The starting design is a minibinder of 87 residues against a bacterial transposase. It lays a strand along the edge of the target's sheet, with a helix packing beside that strand and another reaching over a target helix.

Target sequence: MIRVDQIWLAVEPMDMRAGSDTALARVVKDFGAVRPHHAYIFANRRANRMKILVHDGLGVWLAARRLNQGRFVWPRAGQLHVELTDEQLQGLVIGLPWHRMGDSGIIDVI

Starting design: SLKEKLKKLFRKHGKKATDYQEKIAKKNGFEFDKNKDFDFEVEYISEKGEYVKIPFPSKKKAGKEDELANAGIALLLYVIKLFSENQ

Predicted complex (target, then binder):
């Protein structure tokens, strides 16, 4: 149903009081450019608010979502960014433990 | 207007997005809480500098279930696809 070519989650928090210019600047800093059909996902430190930035080839979308209770599941350490599958994105945005979705329980040692 | 065109697209496709999220949750052994309370807001900035901001009423304010608030970001990606194809 939803088509985005790549989905990137930023591990480090972003100030959610920031406007769309700050989110754009963060994507450019981290990735060098805002690429068409790429999605870039950020959360505040409490992980109870998130934003997604998407370039559709013609313009830029910014969506904001807040949980009134609880928090989004967010990775903590390791890499600066994590690539998500579409299934993991769907789990993330409804507050599920998305890291267990898809190929969960399999450790990639290769 | 662009705002009203986008609102119509979001309303038209909200149930599809919610149904898909429920399917994904169930496939992975999780319950889908359609009553979970989310705020949702979308901004769009075109390459020509047009700006649109669309808040969506929560189901508390609507007085009935509003699938758009529950499906928010997933619906956004779907509407972006449709909007881009019609430009």
């Amino acid at each position: 149903m939803i088509r985005v070519d790549q989905i990137w989650l930023a591990v480090e928090p972003m100030d959610m009081r920031a406007g769309s210019d700050t989110a754009l600047a963060r994507v450019v800093k981290d990735f060098g450019a805002v690429r068409p059909h790429h999605a870039y996902i950020f959360a505040n430190r409490r992980a109870n608010r998130m934003k997604i930035l998407v370039h559709d080839g013609l313009g830029v979308w910014l969506a904001a979502r807040r949980l009134n209770q609880g928090r989004f599941v967010w990775p903590r350490a390791g890499q600066l960014h994590v690539e998500l599958t579409d299934e993991q994105l769907q789990g993330l945005v409804i507050g599920l433990p998305w890291h267990r979705m898809g190929d969960s329980g399999i450790i990639d040692v290769i | 207007s662009l705002k009203e065109k986008l609102k119509k697209l979001f309303r038209k496709h909200g149930k599809k997005a919610t149904d898909y999220q429920e399917k994904i949750a169930k496939k992975n052994g999780f319950e889908f809480d359609k009553n979970k309370d989310f705020d949702f807001e979308v901004e769009y900035i075109s390459e020509k500098g047009e700006y649109v901001k669309i808040p969506f009423p929560s189901k508390k304010k609507a007085g009935k279930e509003d699938e758009l608030a529950n499906a928010g970001i997933a619906l956004l990606l779907y509407v972006i696809k449709l909007f881009s194809e019609n430009q």

Residues below are the binder's unless labelled as the target's. The strand pairs its backbone with target V60, L62, A64 and R66, and D37 extends the pairing to target N68. Helix 1 meets target E87, Q90 and I94, while helix 2 covers a largely hydrophobic patch including target I52, V54 and W61.

All structures here are computer models, and every effect on binding is predicted from them rather than measured. Each variant is compared with the incumbent, the best design so far.

## Variant 1: N28Y and E47K

The pair is predicted to be harmless, with no real gain. In helix 1, Y28 keeps the asparagine's hydrogen bond to target E87 and packing on target M101, trading a bond to the backbone of target G102 for packing on E87. In the loop after the strand, K47 still holds target L58 and adds a hydrogen bond to the backbone of target G57. The starting design stays.

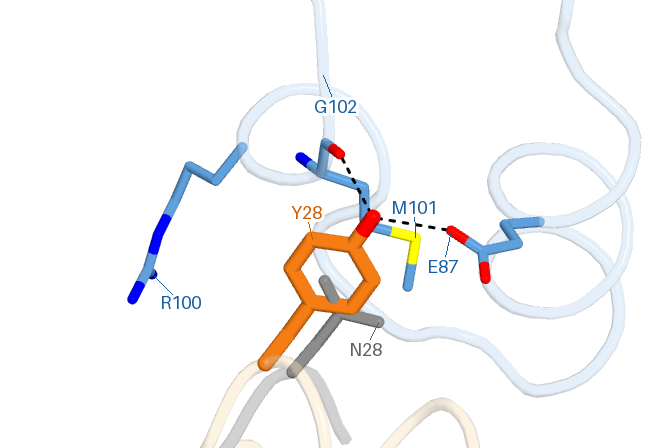
N28Y beside target E87, M101 and G102, with the old side chain gray, the new one orange and target residues blue. Dashes in these pictures mark polar contacts in a single prediction; the text counts only contacts that most of the models share.

## Variant 2: D39E and S84K

These changes are also predicted to be harmless, and neither is kept. The longer acid at strand position 39 preserves the backbone pairing and salt bridge with target R66. Near the end of helix 2, S84 hydrogen-bonds to target D56; K84 instead packs on it and bonds to its backbone and to target H37. Both sites seem to have some latitude.

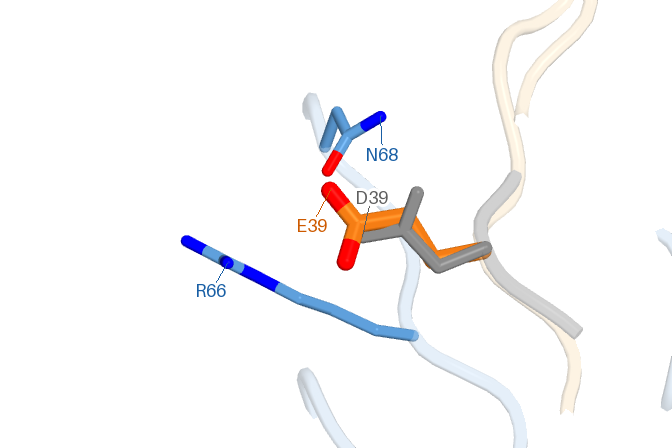
D39E with target R66 and N68.

## Variant 3: F38Y and A74I

The predicted effect is neutral, so the incumbent stands. On the strand, Y38 loses phenylalanine's contact with target F72, but its hydroxyl can bond to the backbone of target I94. In helix 2, I74 packs on target L89 and Q90, where alanine made little contact. Lost contacts at E43 and S84 may offset these additions.

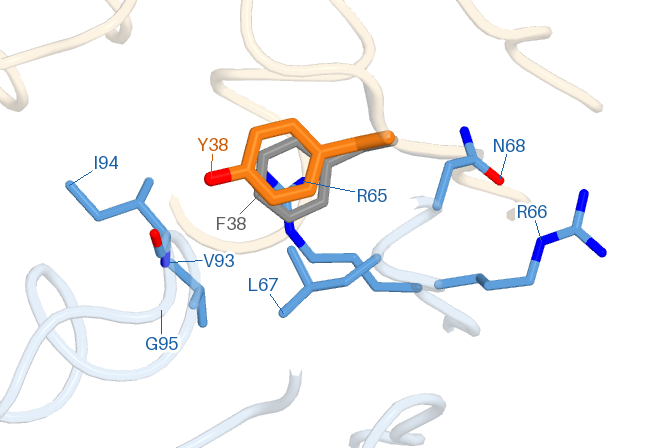
F38Y among target R65, L67 and I94.

## Variant 4: F38I and Y44M

This combination is predicted to be harmful. Both changes remove an aromatic ring from the strand. I38 retains target R65 and L67 but no longer reaches target F72 or I94. Y44 lay across target G59, V60 and W61, whereas methionine touches only W61. Reduced packing at either site could be responsible.

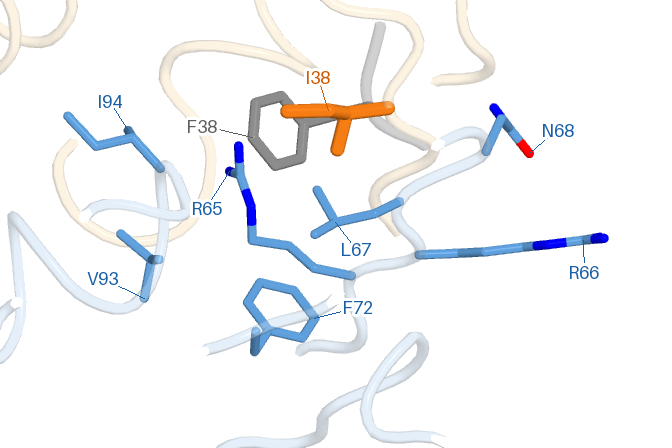
F38I with target R65, L67, F72 and I94.

## Variant 5: I45T and E47K

Together these are predicted to be helpful, and the variant becomes the incumbent. T45 keeps isoleucine's backbone pairing with target V60, and threonine, being beta-branched too, suits a strand. K47 again adds the bond to the backbone of target G57. That bond brought no net gain alongside N28Y, so the contacts do not settle which change matters.

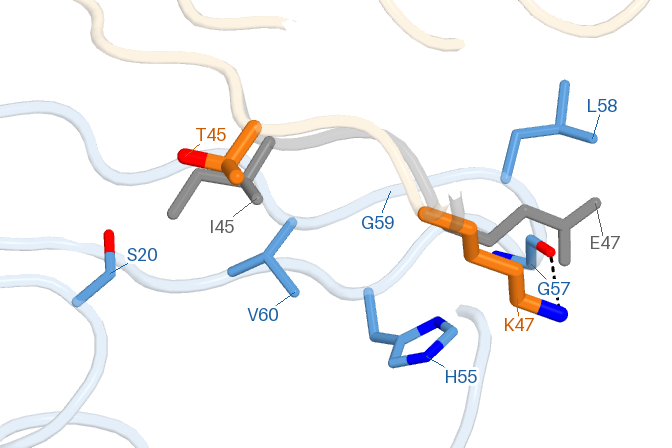
I45T and E47K near target G57, L58 and V60.

## Variant 6: E43L, Y44R and N70E

The trio is predicted to be very harmful. Previously E43 paired with target L62, Y44 covered target G59 to W61, and the backbone of N70 in helix 2 bonded to target R65. Now the model cannot place the binder reliably, so there are no new contacts to interpret.

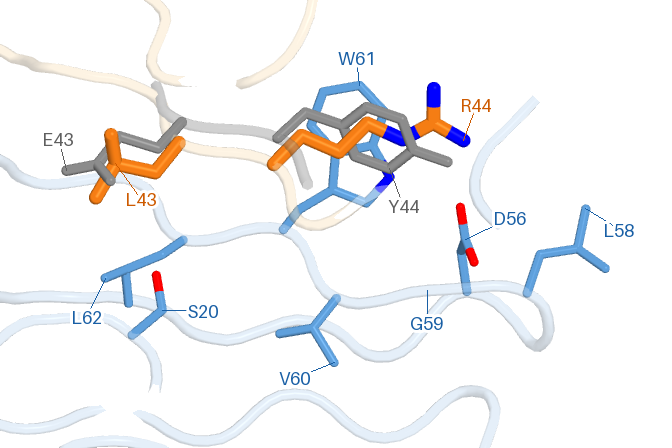
E43L and Y44R with target D56, V60, W61 and L62.

## Variant 7: K36R and Y44R

A harmful effect is predicted for this pair. In the loop before the strand, R36 keeps lysine's bond to the backbone of target I94 but loses its packing on target L67. R44 gains a salt bridge with target D56 and still touches target W61, yet leaves target G59 and V60. A charge pair may be a poor substitute for a flat ring here.

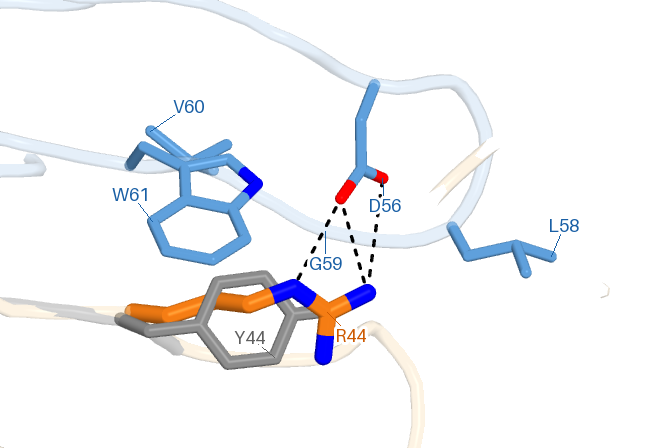
Y44R beside target D56, G59, V60 and W61.

## Variant 8: I24L and K36Y

These substitutions are predicted to be harmful. In helix 1, L24 adds target M101 to its packing on target E87 and Q90. Y36 packs on target L67 and I94 but gives up the bond to the latter's backbone. Hydrogen bonds from Y20, N28 and D37 also disappear, suggesting that the extra packing comes at the expense of polar contacts.

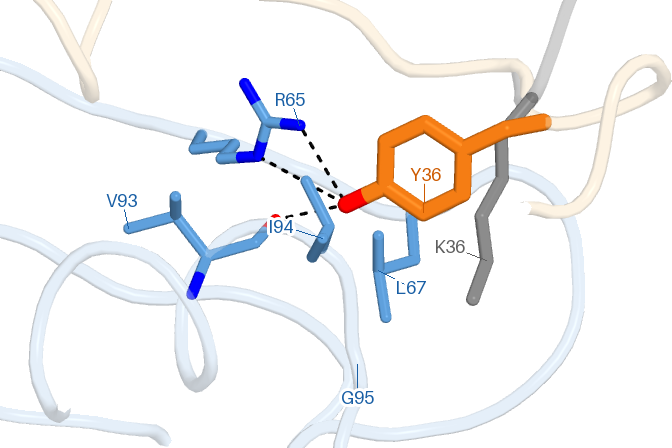
K36Y near target L67 and I94.

## Variant 9: Y20R and F38S

The predicted effect is helpful, and both changes join the incumbent. In helix 1, R20 replaces tyrosine's hydrogen bond to target D86 with a salt bridge, losing the packing on target Q90. S38 gives up most of phenylalanine's packing, but keeps target L67 and hydrogen-bonds to target R65. Elsewhere, V42, L77 and K81 gain contacts.

A large ring is evidently optional at 38. Serine may compensate with a hydrogen bond that the isoleucine side chain could not make, though R20 might supply the gain.

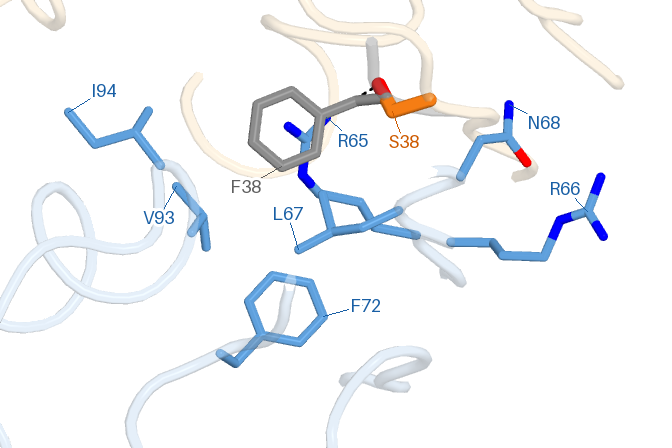
F38S with target R65, L67, F72 and I94.

## Variant 10: A25W and F30V

This variant is predicted to be harmful. W25 in helix 1 packs on target I94, which alanine only grazed. In the following loop, V30 keeps target L96 but loses target P97. Aromatic rings stack well against proline, so that loss may matter, as may the contacts lost at K36 and S84.

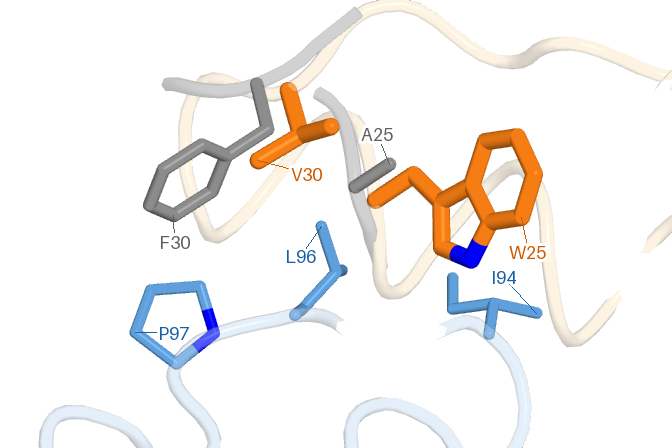
A25W and F30V beside target I94, L96 and P97.

## Variant 11: D37Q and N70E

The prediction here is strongly harmful. Q37 retains its backbone bonds to target N68 but loses aspartate's side-chain hydrogen bond and packing. E70 loses the backbone bond to target R65 and hardly meets it, despite their opposite charges. The shorter originals probably fit this end of the interface better.

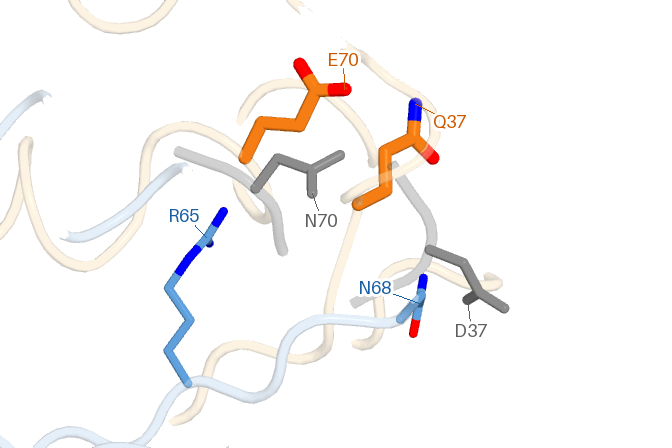
D37Q and N70E with target R65 and N68.

## Variant 12: D37K and Y44H

These changes are predicted to be very harmful. The binder shifts, and neither new residue holds a consistent contact, whereas D37 held target N68 and Y44 covered target G59 to W61. Altering both ends of the strand together may undo its alignment.

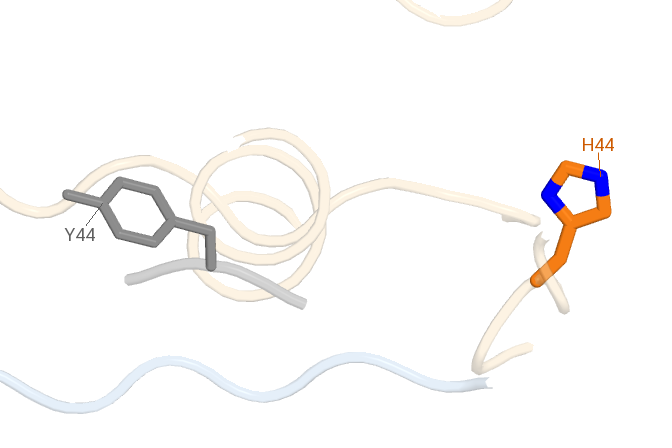
Y44H with the old binder laid onto the new pose and no target residue near enough to draw.

## Variant 13: K81M and F83M

Two methionines in helix 2 are predicted to be harmful. Position 81 moves from target M1 and I2 to target R3, while M83 still packs on target W61. A flexible chain may cover tryptophan less well than a ring, and the S84 bond to target D56 is lost. With gains elsewhere, though, the contacts give no clear explanation.

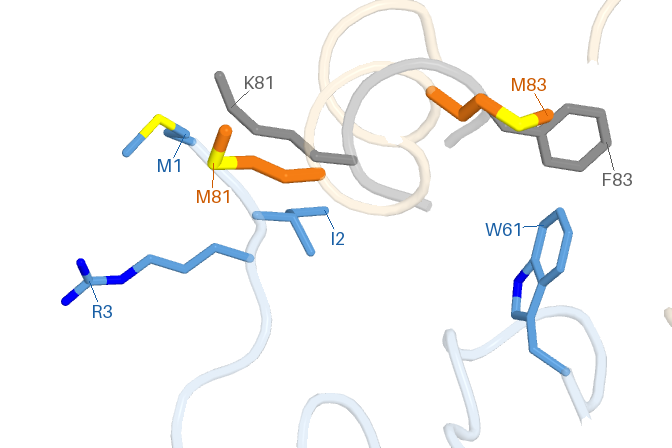
K81M and F83M near target M1, I2, R3 and W61.

## Variant 14: N28Y, F30Y and Y78D

This set is predicted to be helpful and is carried forward. N28 was only packing on target M101; Y28 also packs on target E87 and hydrogen-bonds to it and to the backbone of target G102. Y30 preserves the ring against target L96 and P97. In helix 2, D78 forms a salt bridge with target R3, where tyrosine had no stable partner.

R20 loses its salt bridge, which therefore seems dispensable. The new bridge and the fuller contact around target E87 are both plausible sources of the gain.

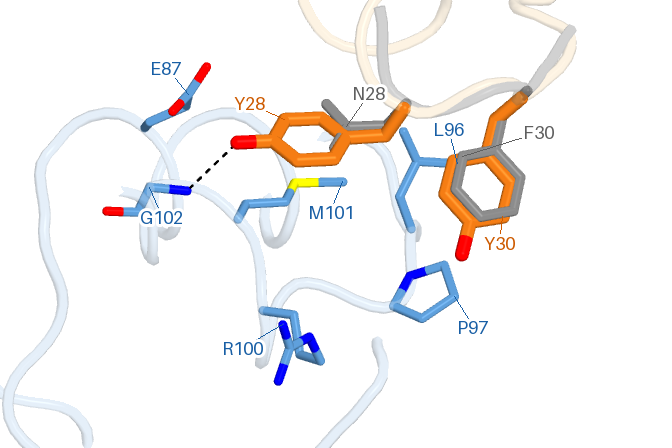
N28Y and F30Y with target E87, L96, P97, M101 and G102.

## Variant 15: R20K, D37S and F40L

A severely harmful effect is predicted. K20 keeps target Q90 and restores the salt bridge to target D86, and strand position 40 makes little contact as either residue. S37, however, keeps only a backbone bond to target N68, losing the pairing, side-chain bond and packing. It is the likeliest cause, although F40L could disturb the binder's own core.

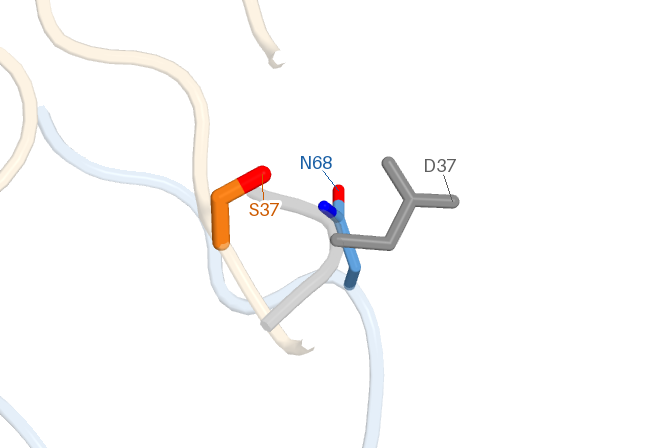
D37S beside target N68.

## Variant 16: R20K, I24T and Y44L

Taken together, these are predicted to be harmful. K20 packs on target Q90 as arginine did. The smaller T24 largely withdraws from target E87, Q90 and M101. L44 keeps target G59 and W61 but loses target V60 and tyrosine's hydrogen bond to the backbone of target L58. Hydrophobicity alone seems insufficient at 44.

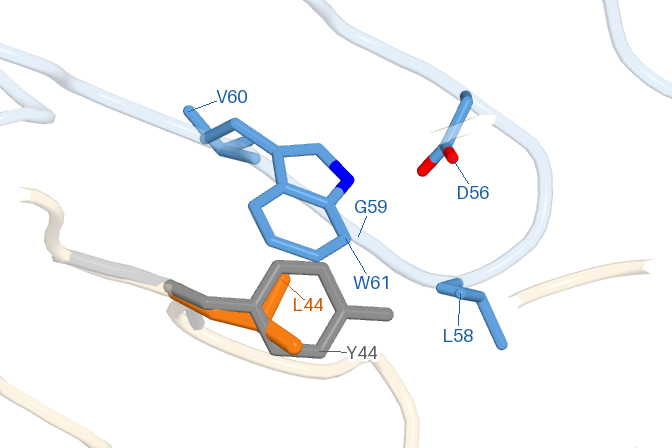
Y44L with target L58, G59, V60 and W61.

## Variant 17: Y30W and E43R

The pair is predicted to be harmful. W30 still packs on target L96 and P97, and R43 keeps the backbone pairing with target L62, so the changed sites explain little. R20, I24 and K27 all lose packing, which could mean the larger ring nudges helix 1 aside.

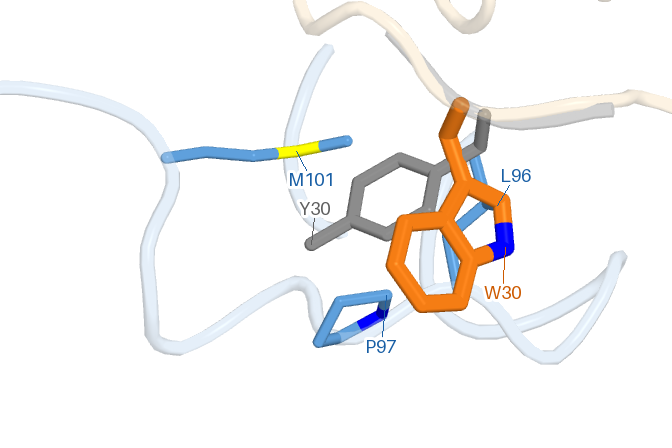
Y30W near target L96, P97 and M101.

## Variant 18: Q21T, S38F and D78S

This combination is predicted to be very harmful. In helix 1, T21 keeps target I94 and adds a hydrogen bond to target Q90. F38 trades serine's bond to target R65 for broader packing, and S78 swaps the salt bridge with target R3 for packing on target I2. Those polar losses may contribute, along with reduced packing by R20, I24 and K27.

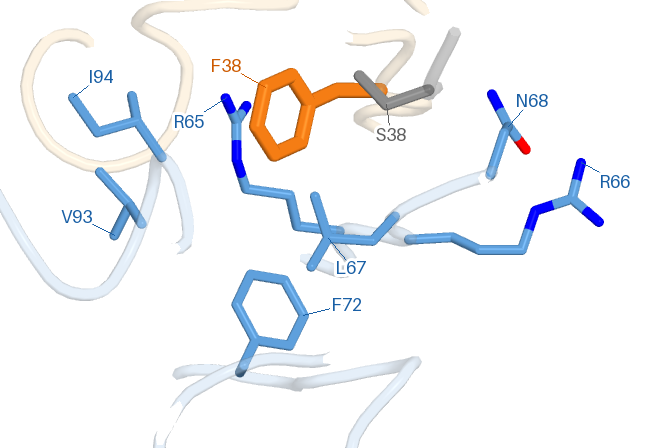
S38F among target R65, L67 and I94.

## Variant 19: R20E, D37S and E43G

Here the predicted effect is severely harmful. No dependable placement emerges to compare with the old contacts to target Q90, N68 and L62. All three changes are suspect: E20 puts an acid near target D86, S37 removes the aspartate that held target N68, and glycine tends to destabilize strands.

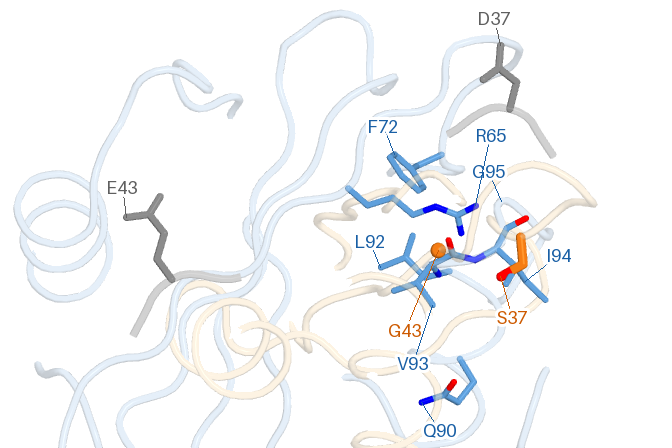
D37S and E43G in the variant laid onto the earlier design's pose, with target R65, F72, Q90 and I94.

## What this target wants

The best design is variant 14, carrying Y20R, N28Y, F30Y, F38S, I45T, E47K and Y78D. It is predicted to bind far better than the start, with a confidently modelled interface.

Final design: SLKEKLKKLFRKHGKKATDRQEKIAKKYGYEFDKNKDSDFEVEYTSKKGEYVKIPFPSKKKAGKEDELANAGIALLLDVIKLFSENQ

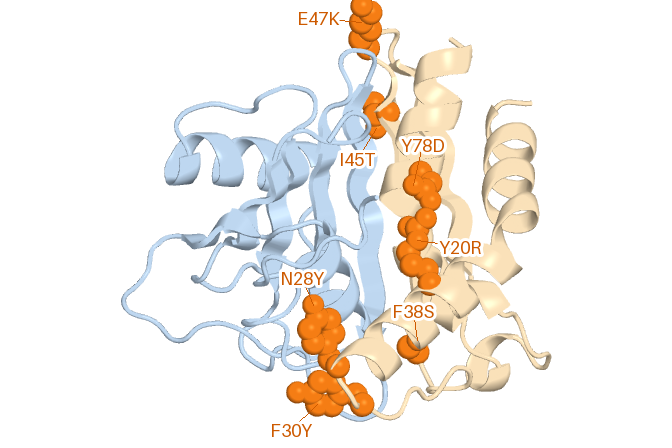
The final complex, with the target pale blue, the binder pale orange and side chains that differ from the start as orange spheres.

The predictions favor a strand paired along the target's sheet edge, with a short acid, D37, at target N68 and a tyrosine, Y44, over target G59 to W61. Every variant replacing either fared worse, though always with other changes present. Between them, the favored design has a small polar residue at 38 and an acid at 39, facing target R65 and R66. Threonine at 45 and lysine at 47 suit the far end.

Around helix 1, the predictions favor isoleucine at 24, tyrosine at 28 against target E87 and M101, and a phenylalanine-sized ring at 30 on target L96 and P97. Helix 2 keeps I73, L76, L77, I80 and F83 on the hydrophobic patch, with an acid at 78 for target R3.

Besides replacing D37 or Y44, the predictions argue against glutamate at 70, valine or tryptophan at 30, and giving up K36 or E43, all judged from combined changes. An added salt bridge or extra packing rarely seems to pay when it costs the existing fit.